# Editing a helical minibinder against Speriolin-like protein

The target was Speriolin-like protein from Euteleostomi, possibly a single domain of it.

Target sequence: MSWDPWPISLPPLLTEIQSFSSTEKDGRIVGEIAFQLDRRILAYVFPGVTRLYGFTVSNIPEKIKQTSIKSLDGSVDEKKLRELTHRYLTLTARLERLGYNRDVHPVFSEFLINTYGILKQRPDLRANPLHSSPAALRKLVIDVVPPKFLGDSLLLLTCLCELSKEDHKPLFAW

The binder was a 68-residue minibinder with this starting sequence: NKYKKRFQKILKDLEEMMDDEEELKENEEKFMFLFERLEKIAKKSGDKQLLREFRSFRNEARRNPLFQ

Structure prediction before any mutation:
Amino acid sequence: MSWDPWPISLPPLLTEIQSFSSTEKDGRIVGEIAFQLDRRILAYVFPGVTRLYGFTVSNIPEKIKQTSIKSLDGSVDEKKLRELTHRYLTLTARLERLGYNRDVHPVFSEFLINTYGILKQRPDLRANPLHSSPAALRKLVIDVVPPKFLGDSLLLLTCLCELSKEDHKPLFAW
Amino acid sequence: NKYKKRFQKILKDLEEMMDDEEELKENEEKFMFLFERLEKIAKKSGDKQLLREFRSFRNEARRNPLFQ
């Protein structure tokens, strides 16, 4: 190796440039997984609500009460309250069988979204079918997320895949 | 300080989305989601500067024809 003073340093530089350029977009995919899961949870619990501004998975119990108040006299619509509560408990029981914790994972979803961001534009599925492949998304999460958050991040992906199968919408709906 | 970093990241995303009206139309739901998060961060922070920045951005967004 006497004629090559750079035995391995040049290839790592090129790899580092490619990794740097793709890391921010890959991170937004992690946040997108959390966003898409939360949207599906909210849509299931509140099927009659077309504008979900102000709704989060963390505040579902409060929003069930708020949306069950009759506009005419401010009294509680008991039938609606029971119906929305039943939808919420039904959905969380299904997700809890996968390991979802309704006291922990709504906040963890917010953490992923805040840390990684979300996709701002519809992805081009023809150029990159990654966003329709659970296996590819799982690999991406493993590559991006630190070990201490990996289990919960993969759990969110598992939950999203489960709900996507049931509602027949793509993993990333627009 | 953690609030400030999160706030600035979301604000940048919102400003970029507003620069392209066709993209904004296609992503209105995400814009409103991020806008709500910006508001929550400003209020939860207790930082008067962040609240003023949020109100300034809100006024700018209200002037956008898409939200008229």

The site on the target combined a hydrophobic patch (F35, I113, I118, W174) with basic residues (R28, R39, K120), acidic E32 and a loop carrying Y53. All structures and binding outcomes here were predicted computationally, and none was measured. Each round edited the best design so far, called the reference, and was compared with it.

## Round 1: E16R

With E16R, in the binder's first helix, the modelled interface deteriorated sharply. E16 had formed a salt bridge with target K120, whereas the variant could not be placed reliably on the target. Repulsion between arginine and that lysine was a plausible cause. The starting design remained the reference.

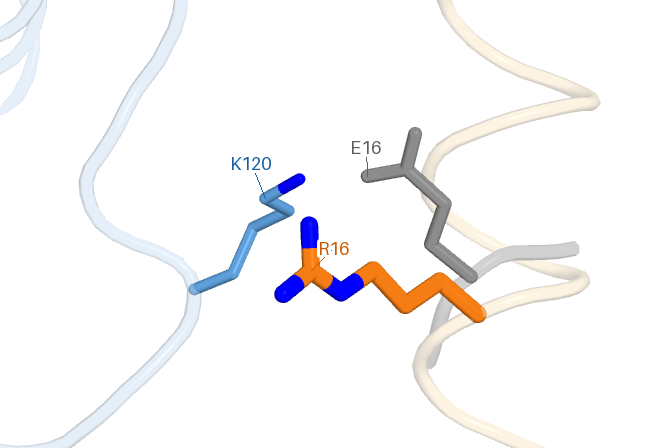
Binder edit E16R beside target K120, with the old side chain in gray, the new one in orange and the target in blue. Here and below, any dashes link polar atoms that lie close in one sampled model; the text goes by what most predictions agree on, which may be fewer bonds.

## Round 2: K9F and K30R

Together, K9F and K30R improved the modelled interface, and both were carried forward. In helix 1, K9 had hydrogen-bonded to the backbone of target T115; F9 instead lay against target R28, Y116 and G117. In helix 2, R30 kept the lysine's target contacts: a salt bridge to E32, packing with F35, I118 and W174, and a hydrogen bond to the L119 backbone.

Elsewhere, binder K5 paired with target E16, binder R6 bonded to the target N114 backbone, and binder I41 met target W6. The added aromatic packing may have helped, but neither edit could be credited alone.

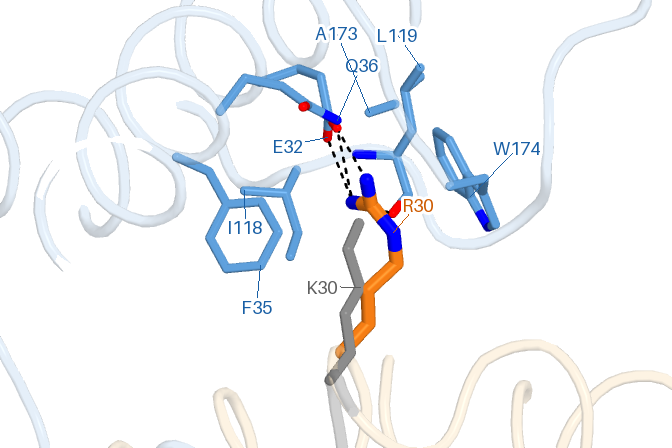
Binder edit K30R among target E32, F35, I118, L119 and W174.

## Round 3: R6Y

The modelled interface improved with R6Y, in helix 1, giving a new reference. R6 had rested against target W6, N114 and T115 and bonded to the N114 backbone; Y6 kept only the packing with N114. Binder K5 lost its salt bridge, while binder K40 gained one to target E110. The tyrosine's own contacts did not explain the gain.

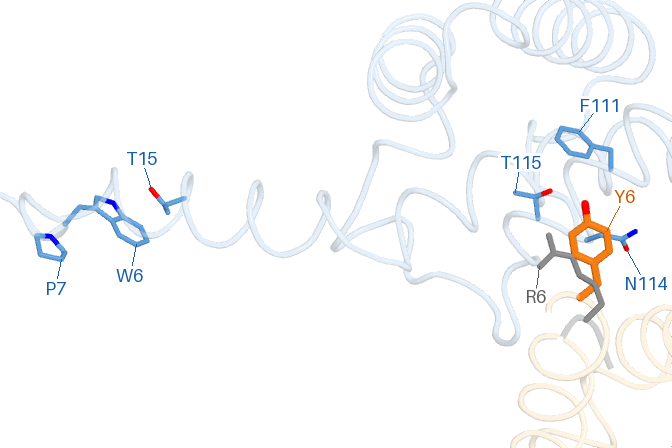
Binder edit R6Y near target W6, F111, N114 and T115.

## Round 4: N1S

N1S left the modelled interface essentially unchanged and was not kept. Neither residue, at the binder's N-terminal tip, made lasting contact with the target, so the exchange presumably had little to disturb.

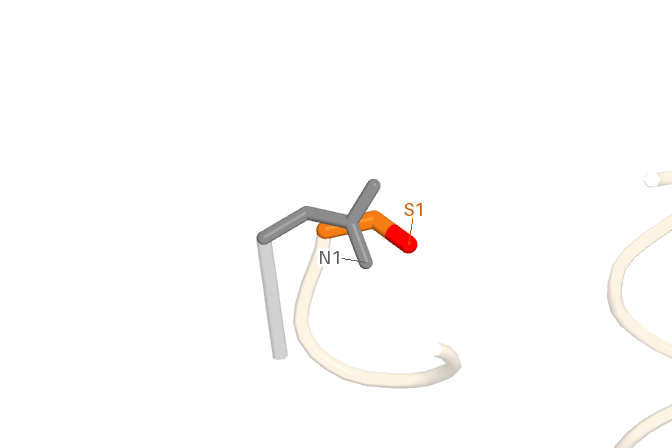
Binder edit N1S, with no target residue near enough to draw.

## Round 5: F9I

After F9I, the modelled interface deteriorated greatly, and the edit was dropped. The phenylalanine had contacted target R28, T115, Y116 and G117, while isoleucine found no stable partner. Binder K40 also lost its bridge to target E110. A shorter, branched side chain apparently could not replace the broad face of the ring.

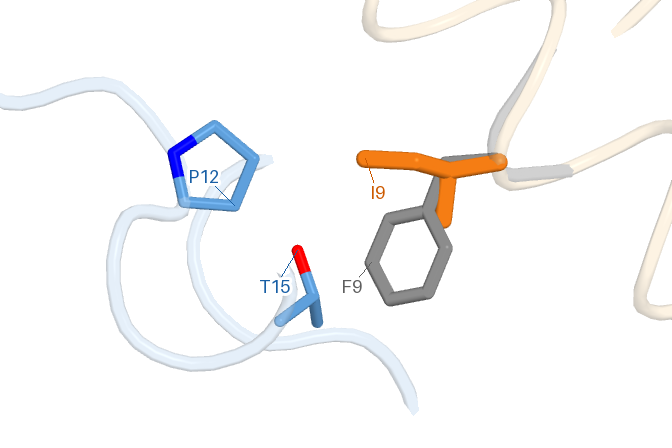
Binder edit F9I with target P12 and T15, the old binder superimposed on the new pose.

## Round 6: E16T and F33Y

The modelled interface held steady under E16T and F33Y, and the reference stayed. T16 only grazed target K120, giving up the salt bridge. In helix 2, Y33 retained the phenylalanine's packing with target F35 and I113, but not I118. Binder R30 also no longer sat near the like-charged target R39. The lost contacts were perhaps dispensable, or offset by that relief.

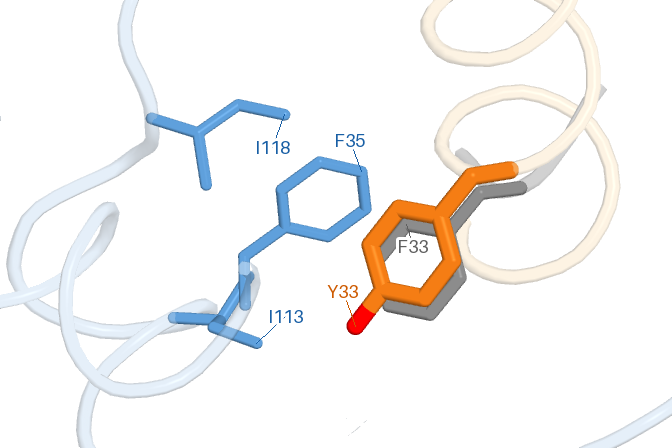
Binder edit F33Y against target F35, I113 and I118.

## Round 7: E16D and N27V

Combining E16D with N27V made the modelled interface deteriorate, so neither was kept. D16 still paired with target K120. In helix 2, V27 replaced a hydrogen bond to target W174 with nonpolar contact. Losing that bond may have been the cost, although the shorter acid could not be excluded.

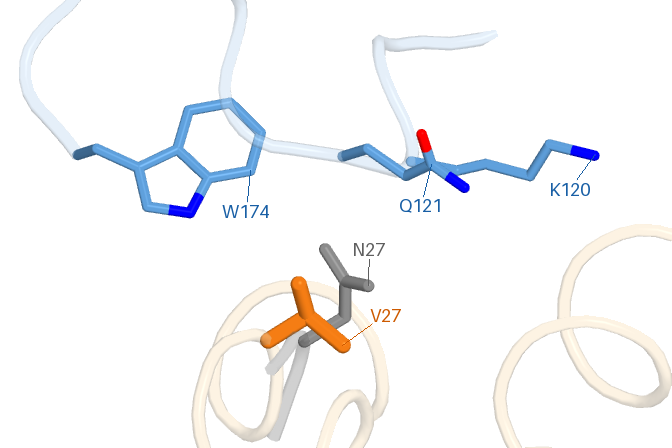
Binder edit N27V near target K120, Q121 and W174.

## Round 8: R30K and L34M

The modelled interface deteriorated markedly with R30K and L34M, and both helix 2 edits were discarded. K30 reproduced the arginine's salt bridge, packing and backbone bond, and M34 touched target I118 as leucine had. Binder N27 gained a bond to the target K120 backbone, while binder K40 lost target E110. Such similar contacts did not explain so large a drop, and neither edit was isolated.

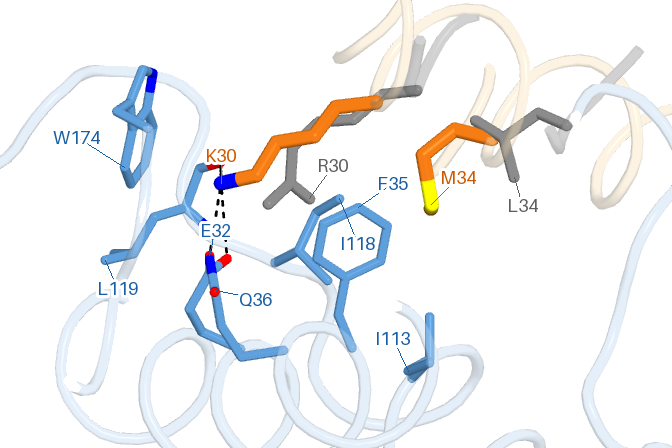
Binder edits R30K and L34M among target E32, F35, I118, L119 and W174.

## Round 9: F33Y

On its own, F33Y made no appreciable difference to the modelled interface and was not adopted. The ring again stayed against target F35 and I113 and lost I118. This hydrophobic patch seemed to tolerate a hydroxyl without rewarding it.

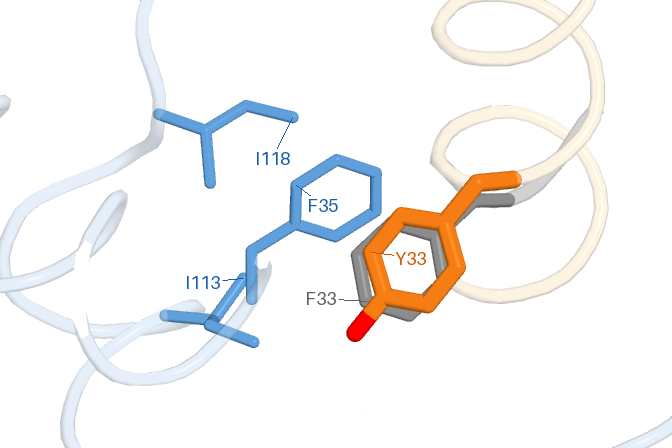
Binder edit F33Y beside target F35, I113 and I118.

## Round 10: E16F and M32L

When E16F and M32L were introduced, the modelled interface deteriorated, leaving the reference in place. F16 traded the salt bridge for packing against target K120 and Q121, and binder position 32, in helix 2, moved from target Y53 to R51.

Binder K2 picked up target D4, W6 and I8, but target E110 lost its packing with binder R37 and its bridge to binder K40. These distant changes suggested a shifted pose, attributable to either edit.

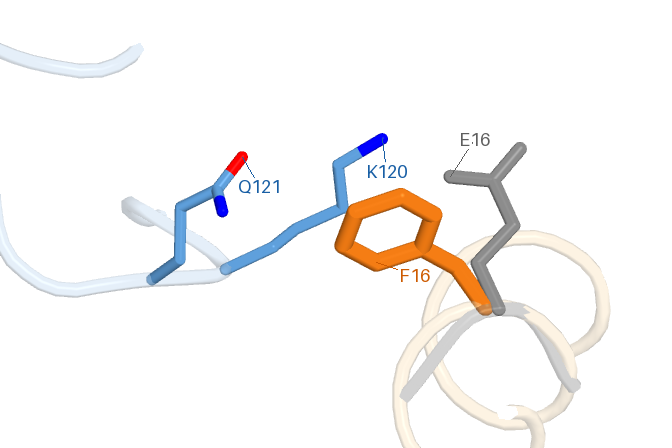
Binder edit E16F with target K120 and Q121, the old binder superimposed on the new pose.

## Round 11: E28I and E36Q

E28I and E36Q, both in helix 2, left the modelled interface about level and were not retained. Binder E28 had a salt bridge to target R51, plus a hydrogen bond and packing with Y53; isoleucine merely brushed R51. Binder Q36 kept the glutamate's contacts with target Y53 and G54 and added a bond to the F55 backbone. Gains and losses along this loop may have cancelled.

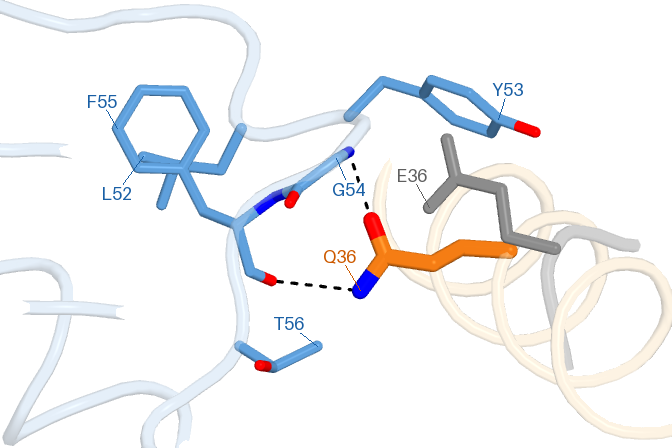
Binder edit E36Q alongside target Y53, G54 and F55.

## Round 12: Y6I and R30Y

Under Y6I and R30Y, the modelled interface deteriorated severely, and both were rejected. No reliable pose emerged. In the reference, Y6 lay against target N114, and R30 linked target E32 with the hydrophobic patch. Tyrosine could not supply that salt bridge, a plausible cause, though the loss of the ring at binder position 6 may also have mattered.

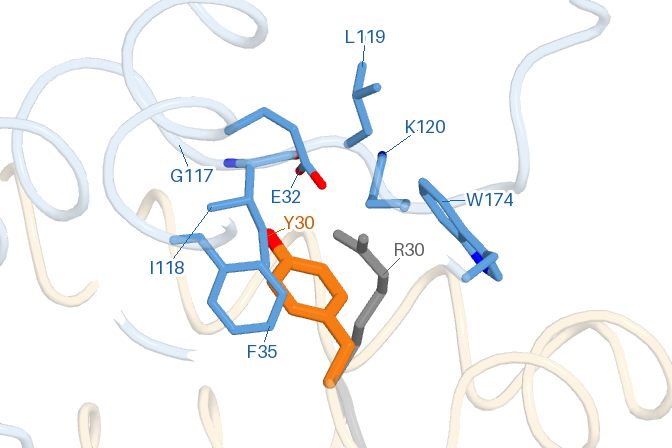
Binder edit R30Y among target E32, F35, I118 and W174, the variant superimposed on the earlier design's pose.

## Round 13: R37N

The modelled interface was much the same after R37N, in helix 2, so arginine stayed. Its packing and salt bridge with target E110 gave way to a hydrogen bond with target N114. One polar contact apparently stood in for another.

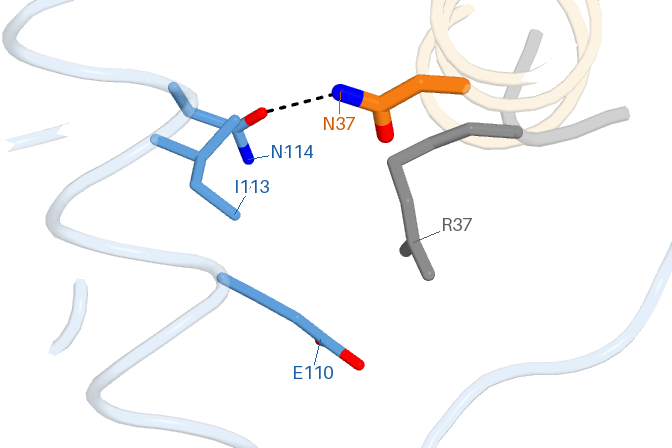
Binder edit R37N near target E110, I113 and N114.

## Round 14: E26D

With E26D, the modelled interface neither improved nor deteriorated, and the edit was set aside. This helix 2 position seemed peripheral: glutamate had skimmed target R122, and aspartate made equally faint contact with target W174.

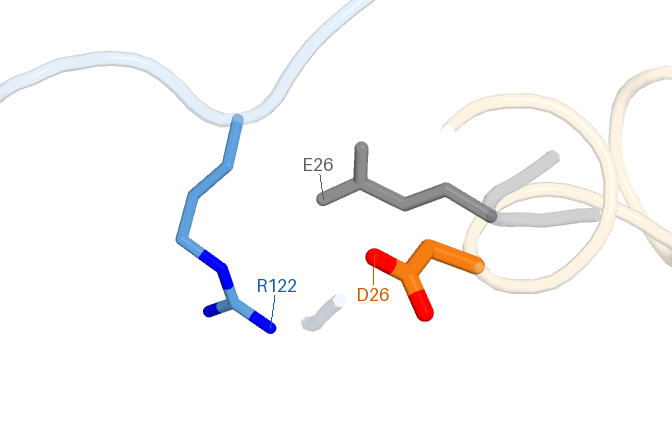
Binder edit E26D near target R122.

## Round 15: E16Q

E16Q had little effect on the modelled interface and was not carried forward. Glutamine replaced the salt bridge to target K120 with a hydrogen bond. Read with rounds 1 and 6, this suggested that the position could do without a negative charge but did not accept a positive one.

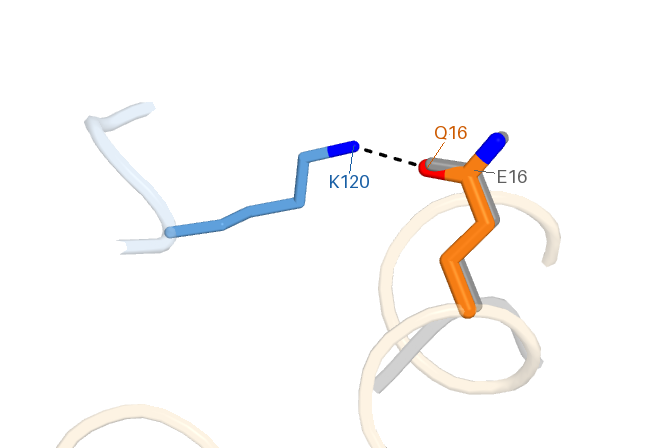
Binder edit E16Q beside target K120.

## Round 16: Y6V and E36R

Y6V paired with E36R caused the modelled interface to deteriorate, and the reference stood. V6 still met target N114 and added P7. R36 lost the glutamate's packing with target Y53 and its bond to the G54 backbone, scarcely reaching that glycine. Weaker contact with this loop was a possible reason, but the edits were not separated.

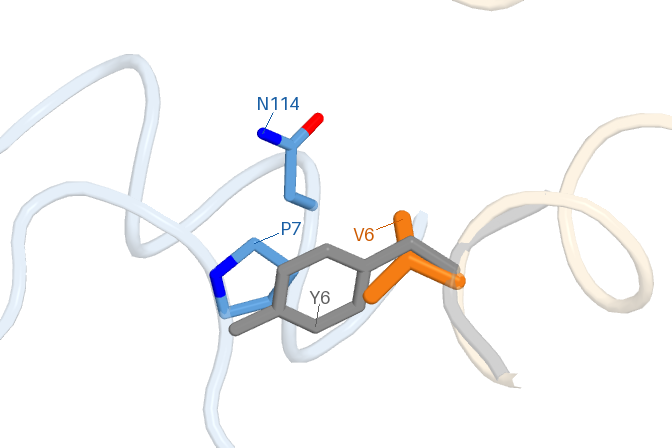
Binder edit Y6V with target P7 and N114, the old binder superimposed on the new pose.

## Round 17: E29D

Following E29D, in helix 2, the modelled interface remained comparable, and glutamate was retained. The shorter acid lost the salt bridge to target R39 and made only marginal contact with R39 and Y53. That bridge seemed to contribute little.

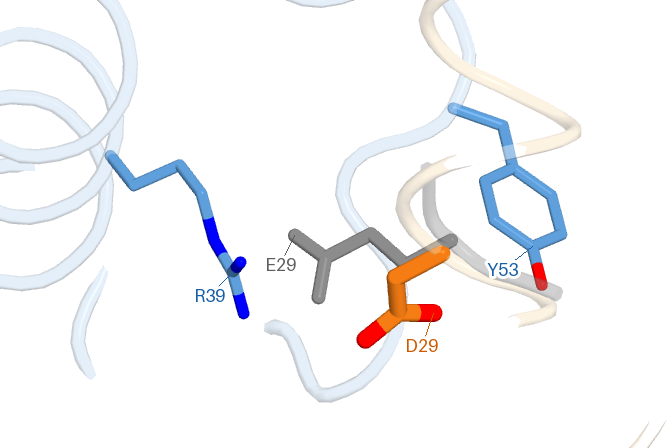
Binder edit E29D near target R39 and Y53.

## Round 18: D13Q

The modelled interface deteriorated with D13Q, in helix 1, and the edit was not kept. D13 had formed salt bridges with both R28 and K120 of the target. Glutamine leaned on R28 and bonded to the target I118 backbone, while binder F9 lost its contact with R28. New bridges from binder K12 and E16 to target E24 and R28, respectively, did not compensate. An acid between two basic side chains appeared to suit this spot.

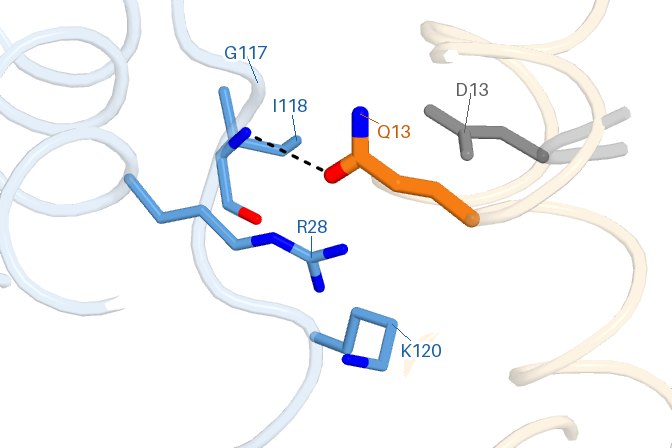
Binder edit D13Q among target R28, G117, I118 and K120.

## The final design

The best design came from round 3 and carried R6Y, K9F and K30R. Its modelled interface was confidently predicted and greatly improved over the start.

Final sequence: NKYKKYFQFILKDLEEMMDDEEELKENEERFMFLFERLEKIAKKSGDKQLLREFRSFRNEARRNPLFQ

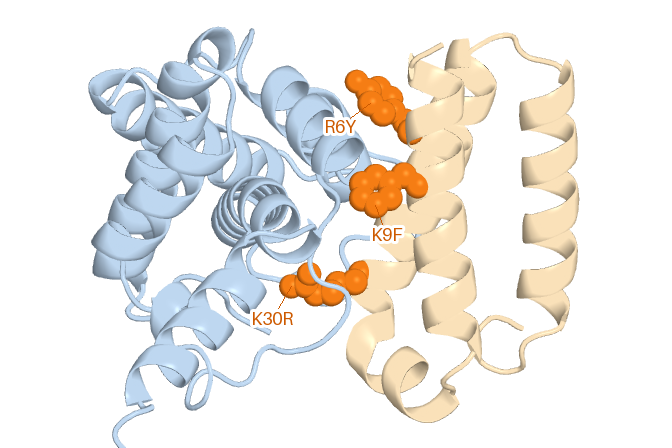
The final complex, with the target in pale blue, the binder in pale orange and side chains differing from the start as orange spheres.

## What this target wanted from a binder

On binder helix 1, the predictions favored an aromatic ring at position 9, against target R28 and T115 to G117, and an acid at 13, between target R28 and K120. They preferred tyrosine to arginine at binder position 6, beside target N114.

On helix 2, they favored designs with arginine at 30, reaching target E32 and the hydrophobic patch, although this position was only edited in pairs. Phenylalanine or tyrosine served at binder position 33, against target F35 and I113. The salt bridges from binder positions 16, 29 and 37 were individually replaceable.

The predictions disfavored arginine at binder position 16, isoleucine at 9 and glutamine at 13. Less certainly, the paired edits argued for keeping binder N27 against target W174, binder L34 against target I118, and binder M32 and E36 along the target's Y53 loop.